# Shaping a minibinder against an Apiospora protein

A lone tyrosine stands out on the helical surface considered here, with charged and polar residues to one side and small aliphatic ones to the other. The surface belongs to our target, a fungal N-terminal domain-containing protein from Apiospora, of which the sequence may cover just one domain.

Target sequence: MADPLSVAGLAAGLVSLSLEVTSGITQYLDALKSRTEELDSARKHNEYLRVSIIAIQASVARAQPHHQAASQVVIDAIKQCECAIKSLEDLVAELTGCDSSTWQRVRLKGKKLRYAFDRPKVHQLTSRLADANATIGTALQILAM

The starting design, a three-helix minibinder of 82 residues: DPVERALNRAIRRQERALRRVERRGSSPQVRLRAAIVRVQLAHFRFARAEVRLSRDGDTREYRRAEREFDRAMRELLRAVRA

Folding the sequences together gives this model.
């Protein structure tokens, strides 16, 4: 079993990466302007992040019965990540409630400012999310040893 | 498409990893590791389906990948709580 300080460092790193992923998803949704498939995609990425946080919390609890200071650092980082996930959920809920005529007016203005329809940026964001998934999953395997 | 090629390589790597983990038995620790690899694999397949939906409009693959991702996440939660 890994020592408690090594577990705390790995868990804090995972939470930081989850925060970065949440920020990327938020930028992705803002750029894509609320199409149904993009909202569904955002919900799936959020569900994954929530499941990952639960797995991190369980792994930390098993590893750190006697290291309260290190546990508090991880707990605080998890709270930050949960706040970011909640903010993303609120954004998704707001975008779901947007009517089609409002969306069309925003979309027309967005064509003059749109970088969201840039195919390389969509692919780059998708690739970055997949890389973050690999990192989170690998670290979870280490935590589960 | 370099993004899809990278996702294909990651998928193949995780498929091999899953087979290796599953051969190690069915202890709770092995089940947890397998669940983690499965959710990674499902996420890569969902990301690939997103790229294909954006490029080709392949809605059927996207919905199938979505369902498999949901299942993998539920299995991970069960494995964590066991």
């Amino acid at each position: 079993m890994a020592d408690p300080l090594s577990v705390a460092g790995l868990a804090a790193g995972l939470v930081s990466l989850s925060l970065e992923v949440t920020s990327g998803i938020t930028q992705y949704l803002d750029a894509l302007k609320s199409r149904t498939e993009e909202l569904d995609s955002a919900r799936k990425h959020n569900e994954y992040l929530r499941v990952s946080i639960i797995a991190i919390q369980a792994s930390v609890a098993r590893a750190q019965p006697h290291h309260q200071a290190a546990s508090q650092v991880v707990i605080d980082a998890i709270k930050q990540c949960e706040c970011a996930i909640k903010s993303l959920e609120d954004l998704v809920a707001e975008l779901t409630g947007c009517d089609s005529s409002t969306w069309q007016r925003v979309r027309l203005k967005g064509k003059k400012l749109r970088y969201a329809f840039d195919r390389p940026k969509v692919h780059q964001l998708t690739s970055r999310l997949a890389d973050a998934n690999a990192t989170i999953g690998t670290a979870l395997q280490i935590l589960a040893m | 498409d370099p993004v899809e090629r990278a996702l294909n390589r990651a998928i193949r790597r995780q498929e091999r990893a899953l087979r290796r983990v599953e051969r190690r038995g069915s202890s709770p620790q092995v089940r947890l590791r397998a669940a983690i690899v499965r959710v990674q694999l499902a996420h890569f397949r969902f990301a690939r389906a997103e790229v294909r939906l954006s490029r080709d409009g392949d809605t059927r693959e996207y919905r199938r990948a979505e369902r498999e991702f949901d299942r993998a996440m539920r299995e991970l939660l069960r494995a964590v709580r066991a």

All structures and binding outcomes here are computed predictions, untested by experiment. Each candidate carries mutations in the binder and is compared with the reference, the best design so far. The first reference is the starting design, which cannot be placed on the target with confidence.

## 1. Leu32 to Phe

With Leu32 changed to Phe, the binder is predicted to bind more tightly. It now takes up a defined position, with the new ring on helix 2 just grazing target Ala55, Ser59 and Arg62. The larger side chain may help seat the helix, although such light contact explains little. This candidate becomes the reference.

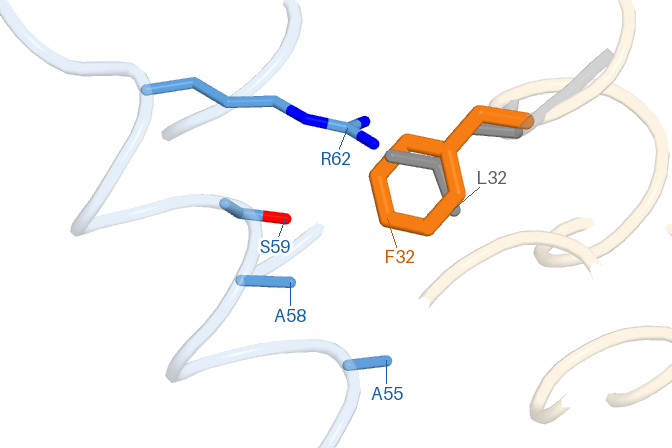
Leu32 to Phe near target Ala55, Ala58, Ser59 and Arg62, with the old side chain gray, the new one orange and target residues blue. Only one of the repeated predictions is pictured each time, with dashes for its possible hydrogen bonds; only those that persist from model to model count as bonds in the text.

## 2. Glu66 to Asp, Phe69 to Leu, Ala82 to Leu

Mutating Glu66 to Asp, Phe69 to Leu and Ala82 to Leu improves the modelled interface. On helix 3, the shorter Asp66 preserves a salt bridge to target Lys44, while Leu69 still rests against that lysine but gives up target Tyr48. The terminal Leu82 newly brushes target Arg62. No single mutation can be credited, and all three pass into the new reference.

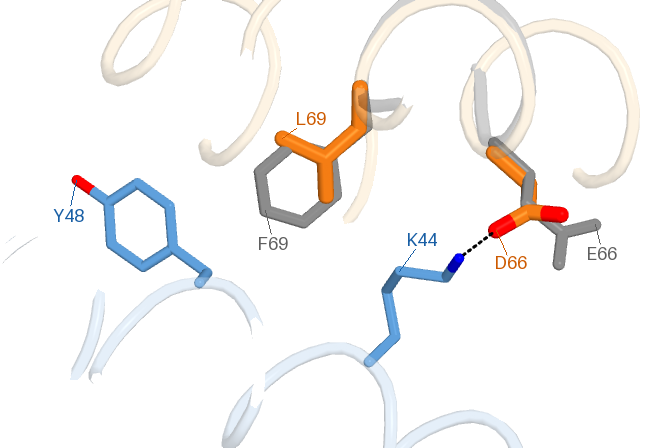
Phe69 to Leu and Glu66 to Asp beside target Lys44 and Tyr48.

## 3. Phe44 to Met, Asp70 to Gln

The candidate with Phe44 to Met and Asp70 to Gln ranks worse. Binder Met44 reaches target Asn133, where the phenylalanine had no lasting partner. Gln70 replaces a like-charge approach to target Glu47 with a hydrogen bond, but forfeits the salt bridge to target Lys44, which now packs against binder Asp66 instead of Leu69. The lost charge pair may outweigh the gains.

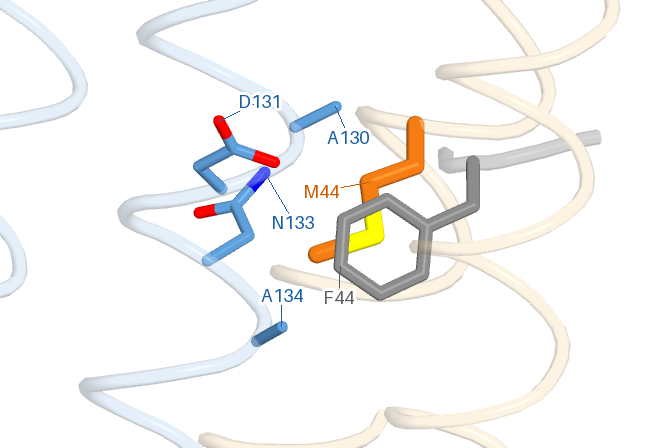
Phe44 to Met with target Ala130, Asp131, Asn133 and Ala134.

## 4. Arg33 to Glu, Phe44 to Leu, Glu50 to Gln

After Arg33 to Glu, Phe44 to Leu and Glu50 to Gln, predicted binding is far weaker. No reliable placement remains. Of these helix 2 residues, only Glu50 engages the target steadily in the reference, hydrogen bonding to its Ser41 and His45. Removing that carboxylate is a plausible cause, though the charge reversal at 33 could contribute.

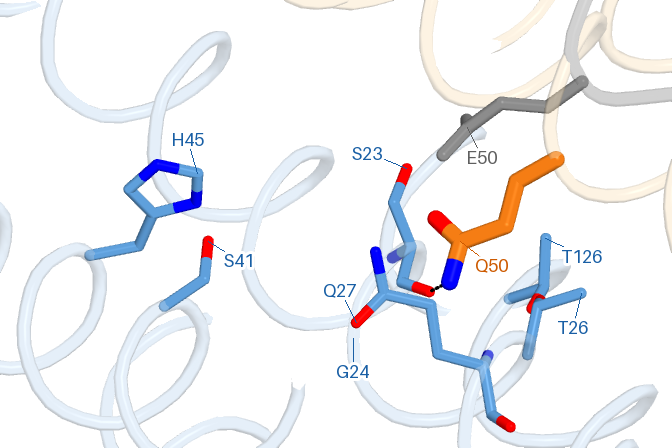
Glu50 to Gln among target residues including Ser41, His45 and Thr126.

## 5. His43 to Phe, Leu69 to Phe, Asp70 to Gly

Together, His43 to Phe, Leu69 to Phe and Asp70 to Gly are predicted to diminish binding sharply. The complex becomes uncertain. In the reference, His43 on helix 2 lies against target His45 and Tyr48 and hydrogen bonds to the former, a bond phenylalanine cannot make. Gly70 removes a salt bridge to target Lys44 and may loosen helix 3. Phe69 is less suspect, since candidate 1 accommodates it.

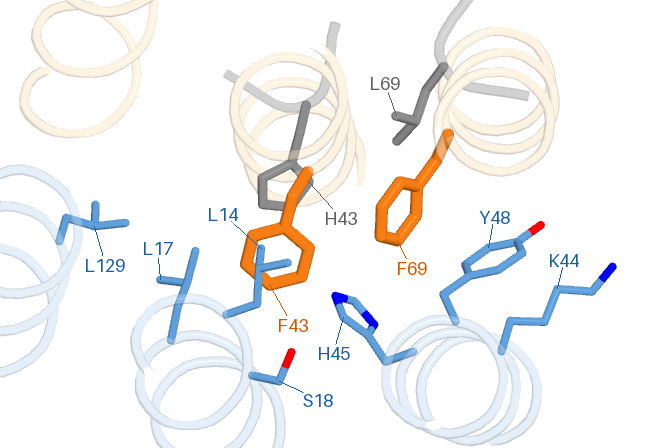
His43 to Phe and Leu69 to Phe near target Lys44, His45 and Tyr48.

## 6. Ile36 to Glu, Phe46 to Trp

When Ile36 goes to Glu and Phe46 to Trp, the modelled interface deteriorates. Glu36 skims target Ala55 and Ser59, and Trp46 adds target Ser41 to the old ring's packing on Lys44 and His45. The binder shifts, and its Arg13 gains a salt bridge to target Asp131, but its His43 and Glu50 lose their hydrogen bonds to target His45. The new contacts apparently fail to repay that loss.

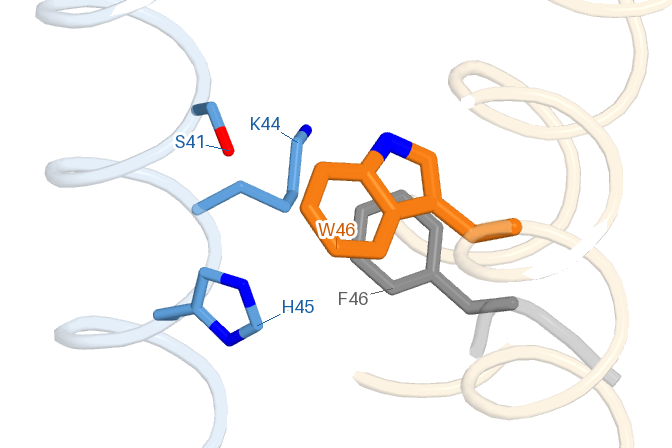
Phe46 to Trp with target Ser41, Lys44 and His45.

## 7. Ile36 to Tyr, Ser54 to Trp, Met73 to Trp

The combination of Ile36 to Tyr, Ser54 to Trp and Met73 to Trp ranks far worse. It has no convincing docked arrangement. In the reference, Ile36 and Ser54 lack steady target partners, whereas Met73 on helix 3 nestles against target Glu47, Tyr48 and Val51. A rigid indole may not fit where flexible methionine does, but the other bulky additions confound the test.

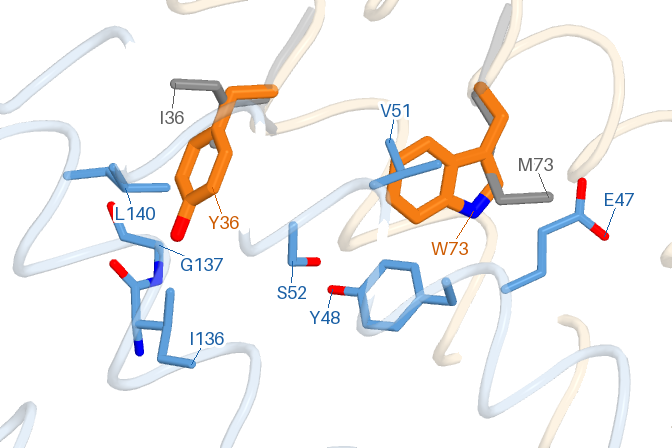
Met73 to Trp and Ile36 to Tyr, overlaid on the reference pose near target Tyr48, Val51 and Leu140.

## 8. Phe32 to Lys, Glu50 to Met, Leu76 to Phe

With Phe32 to Lys, Glu50 to Met and Leu76 to Phe, the binder is predicted to bind much more weakly. Its position becomes unclear, and each mutation is suspect. Lys32 puts positive charge where the reference ring leans on target Arg62. Met50 cannot reproduce the hydrogen bonds to target Ser41 and His45, and Phe76 may crowd the leucine's place against target Val51 and Ala55.

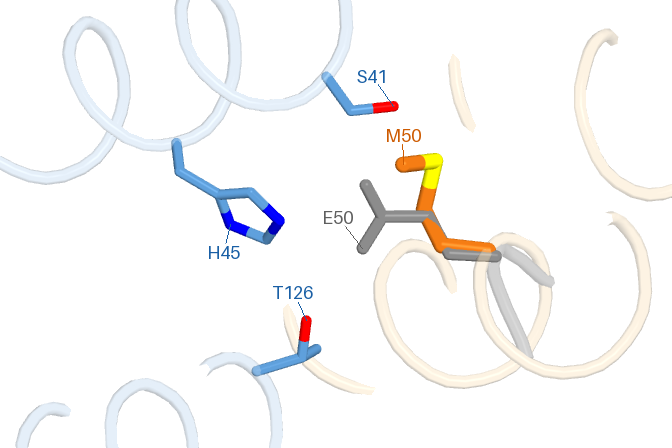
Glu50 to Met, overlaid on the reference pose beside target Ser41, His45 and Thr126.

## 9. Phe44 to Leu, Phe46 to Asp

Changing Phe44 to Leu and Phe46 to Asp makes predicted binding far weaker. No trustworthy complex emerges. Binder Phe44 has no persistent target contact in the reference, but Phe46 covers target Lys44 and His45. Although an aspartate might seem a natural partner for lysine, it offers little packing surface, which is probably the greater need here.

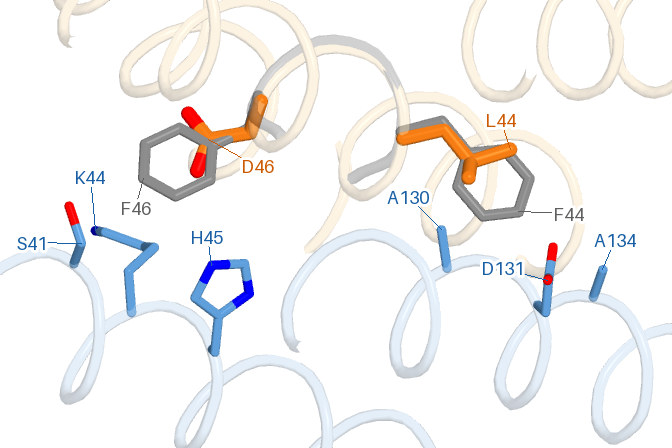
Phe46 to Asp and Phe44 to Leu, overlaid on the reference pose near target Lys44, His45 and Ala130.

## 10. Met73 to Glu

Met73 to Glu alone is predicted to diminish binding greatly. The binder no longer settles into a credible position. A carboxylate here would sit near the like charge of target Glu47 and shed water against target Tyr48 and Val51. This single mutation suggests that the methionine's nonpolar packing is a real support of the interface.

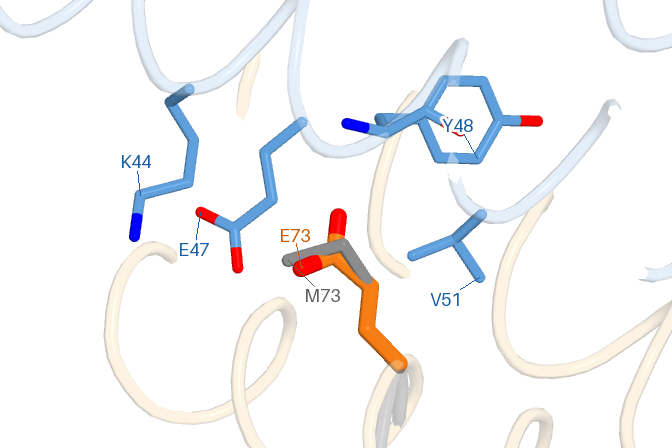
Met73 to Glu, overlaid on the reference pose with target Lys44, Glu47, Tyr48 and Val51.

## 11. Arg33 to Asn, Ala79 to Asp

The pair Arg33 to Asn and Ala79 to Asp ranks far worse. Confidence in the placement disappears, which the contacts do not explain: in the reference, Arg33 has no steady target partner and Ala79 only grazes target Arg62. Asparagine and aspartate both favor helices less than the residues they replace, so the binder's own fold may suffer.

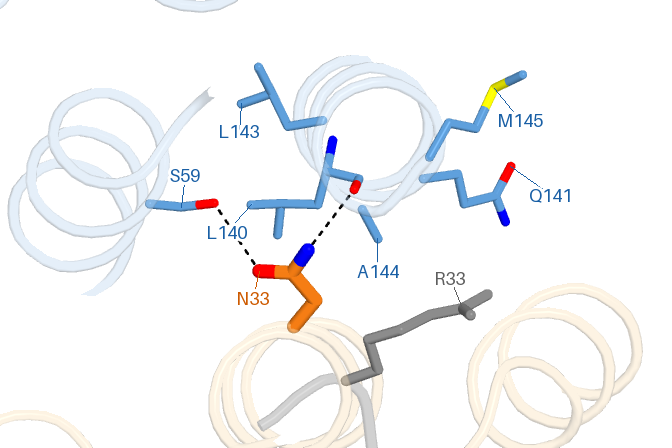
Arg33 to Asn near target Leu140, Gln141, Ala144 and Met145.

## 12. Phe32 to His, Val39 to Ile, His43 to Ser

A binder carrying Phe32 to His, Val39 to Ile and His43 to Ser is predicted to bind more weakly. It moves on the surface, and residue 32 trades target Arg62 for Ala144. Ile39 stays on target Tyr48, as does Ser43, which hydrogen bonds to target Asn133 instead of His45. Contacts form elsewhere, but binder Leu76 leaves target Val51. As in candidate 6, a loosened hold on target His45 may matter.

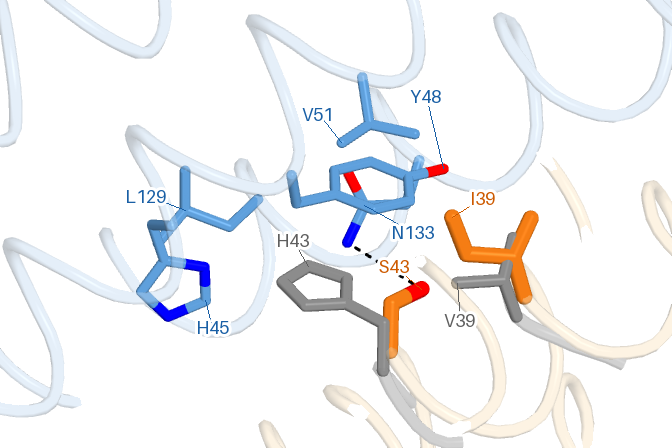
His43 to Ser and Val39 to Ile with target His45, Tyr48, Val51 and Asn133.

## 13. Phe46 to Ser

On mutation of Phe46 to Ser, the modelled interface deteriorates severely. The docking becomes unreliable, presumably because serine is too small to replace the ring against target Lys44 and His45. This isolates position 46 and supports our reading of candidate 9. Tryptophan, which retains an aromatic face, at least keeps a defined complex.

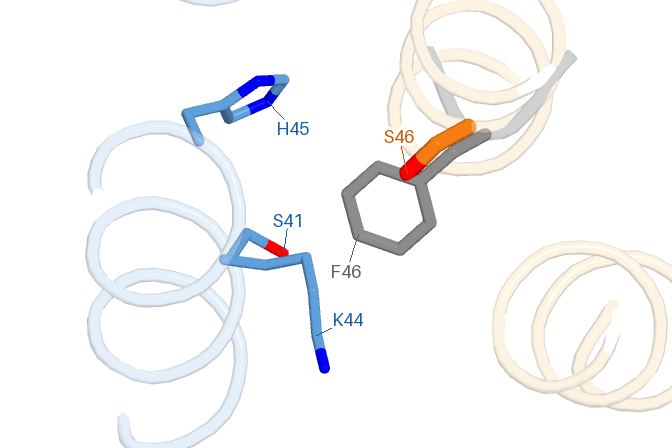
Phe46 to Ser, overlaid on the reference pose beside target Ser41, Lys44 and His45.

## 14. Val37 to Gly, Tyr62 to Asn, Met73 to Lys

For Val37 to Gly, Tyr62 to Asn and Met73 to Lys, predicted binding is much weaker. No binding mode is clear. Lys73 could in principle pair with target Glu47, yet it again brings charge to a largely nonpolar contact. The candidate also removes Tyr62, a hydrogen bond partner of target Ser41. Val37 has no steady target contact, but glycine there may destabilize helix 2.

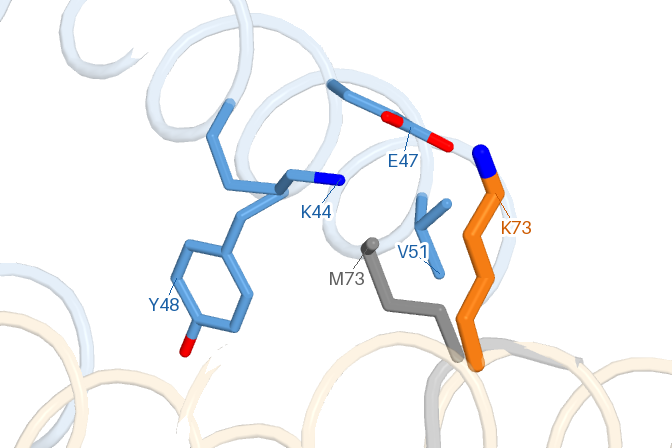
Met73 to Lys, overlaid on the reference pose with target Lys44, Glu47, Tyr48 and Val51.

## 15. His43 to Ile, Glu50 to Thr

His43 to Ile with Glu50 to Thr is predicted to diminish binding drastically. The binder cannot be positioned with any assurance. Both original side chains hydrogen bond to target His45, and Glu50 also to target Ser41. Isoleucine has no polar group for this, threonine is probably too short, and both are beta-branched residues that may strain a helix.

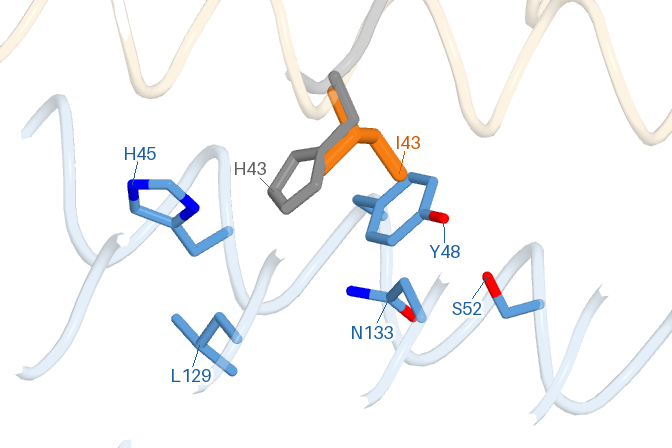
His43 to Ile, overlaid on the reference pose near target His45, Tyr48 and Asn133.

## 16. Phe46 to Tyr, Tyr62 to Phe

With Phe46 to Tyr and Tyr62 to Phe, the candidate ranks worse. Tyr46 maintains the packing against target Lys44 and His45, whereas Phe62 on helix 3 loses the hydrogen bond to target Ser41 and finds no other partner. The missing hydroxyl is the likelier cause, though it is not tested alone. Candidate 2 is still the reference.

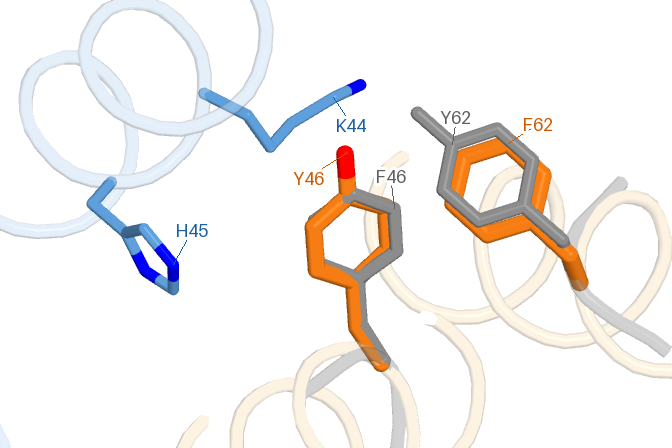
Phe46 to Tyr and Tyr62 to Phe with target Lys44 and His45.

## 17. His43 to Tyr, Phe46 to Tyr

With His43 to Tyr and Phe46 to Tyr, the binder is predicted to bind far more tightly. Tyr43 keeps the hydrogen bond to target His45 and the packing on His45 and Tyr48, while also touching and hydrogen bonding to target Asn133. Tyr46 stays against target Lys44 but leaves His45. The binder shifts: its Gln14 hydrogen bonds to target Gln141, its Arg33 to the backbone of target Ala144, and its Phe32 meets target Ala58.

Tyrosine combines a ring with a distant polar tip, which Phe, Ser and Ile at position 43 do not. That makes Tyr43 an attractive explanation, but the gain belongs to the pair, and both are kept.

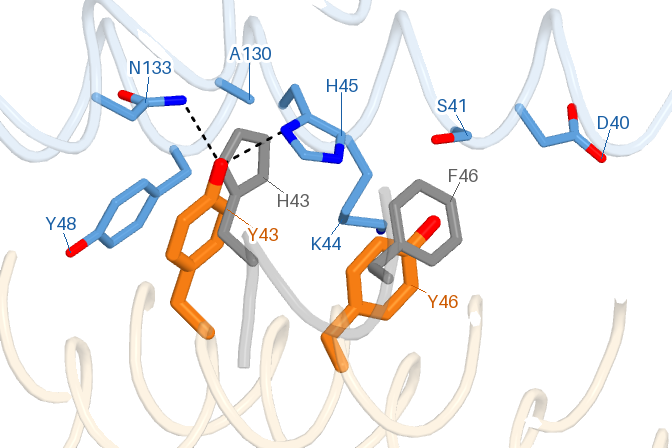
His43 to Tyr and Phe46 to Tyr among target Lys44, His45, Tyr48 and Asn133.

## The resulting design

Candidate 17 is the best overall, with a confidently predicted interface that ranks far better than the start. It carries Phe32 from candidate 1, Asp66, Leu69 and Leu82 from candidate 2, and its own Tyr43 and Tyr46.

Final sequence: DPVERALNRAIRRQERALRRVERRGSSPQVRFRAAIVRVQLAYFRYARAEVRLSRDGDTREYRRADRELDRAMRELLRAVRL

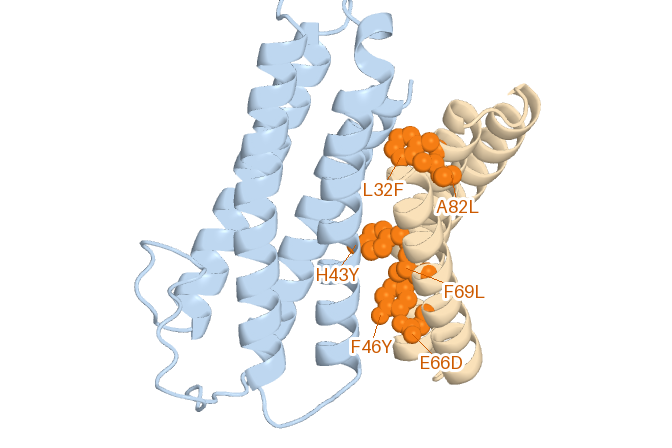
The whole final complex, with the target pale blue, the binder pale orange and side chains that differ from the start as orange spheres.

## What this target wants from a binder

The predictions favor an interface carried mainly by binder helices 2 and 3. On helix 2, position 43 suits a ring that can hydrogen bond, with tyrosine spanning target His45, Tyr48 and Asn133. Position 46 calls for an aromatic face against target Lys44, and position 32 favors phenylalanine near target Arg62. Glutamate appears preferred at 50, for target Ser41 and His45, although it is never mutated alone.

On helix 3, the favored pattern surrounds target Lys44 with acids at 66 and 70 and leucine at 69. Methionine at 73 supplies flexible nonpolar packing against target Tyr48 and Val51. Binder Leu76, Leu77 and Val80 extend that strip over target Val51, Ile54 and Ala58.

The clearest things to avoid, each seen in a single mutation, are a small polar residue at 46 and an acid at 73. Combined mutations also argue against lysine or tryptophan at 73, removing the acid at 70, placing poor helix formers within the helices, and giving up hydrogen bonds to target His45 in exchange for contacts elsewhere.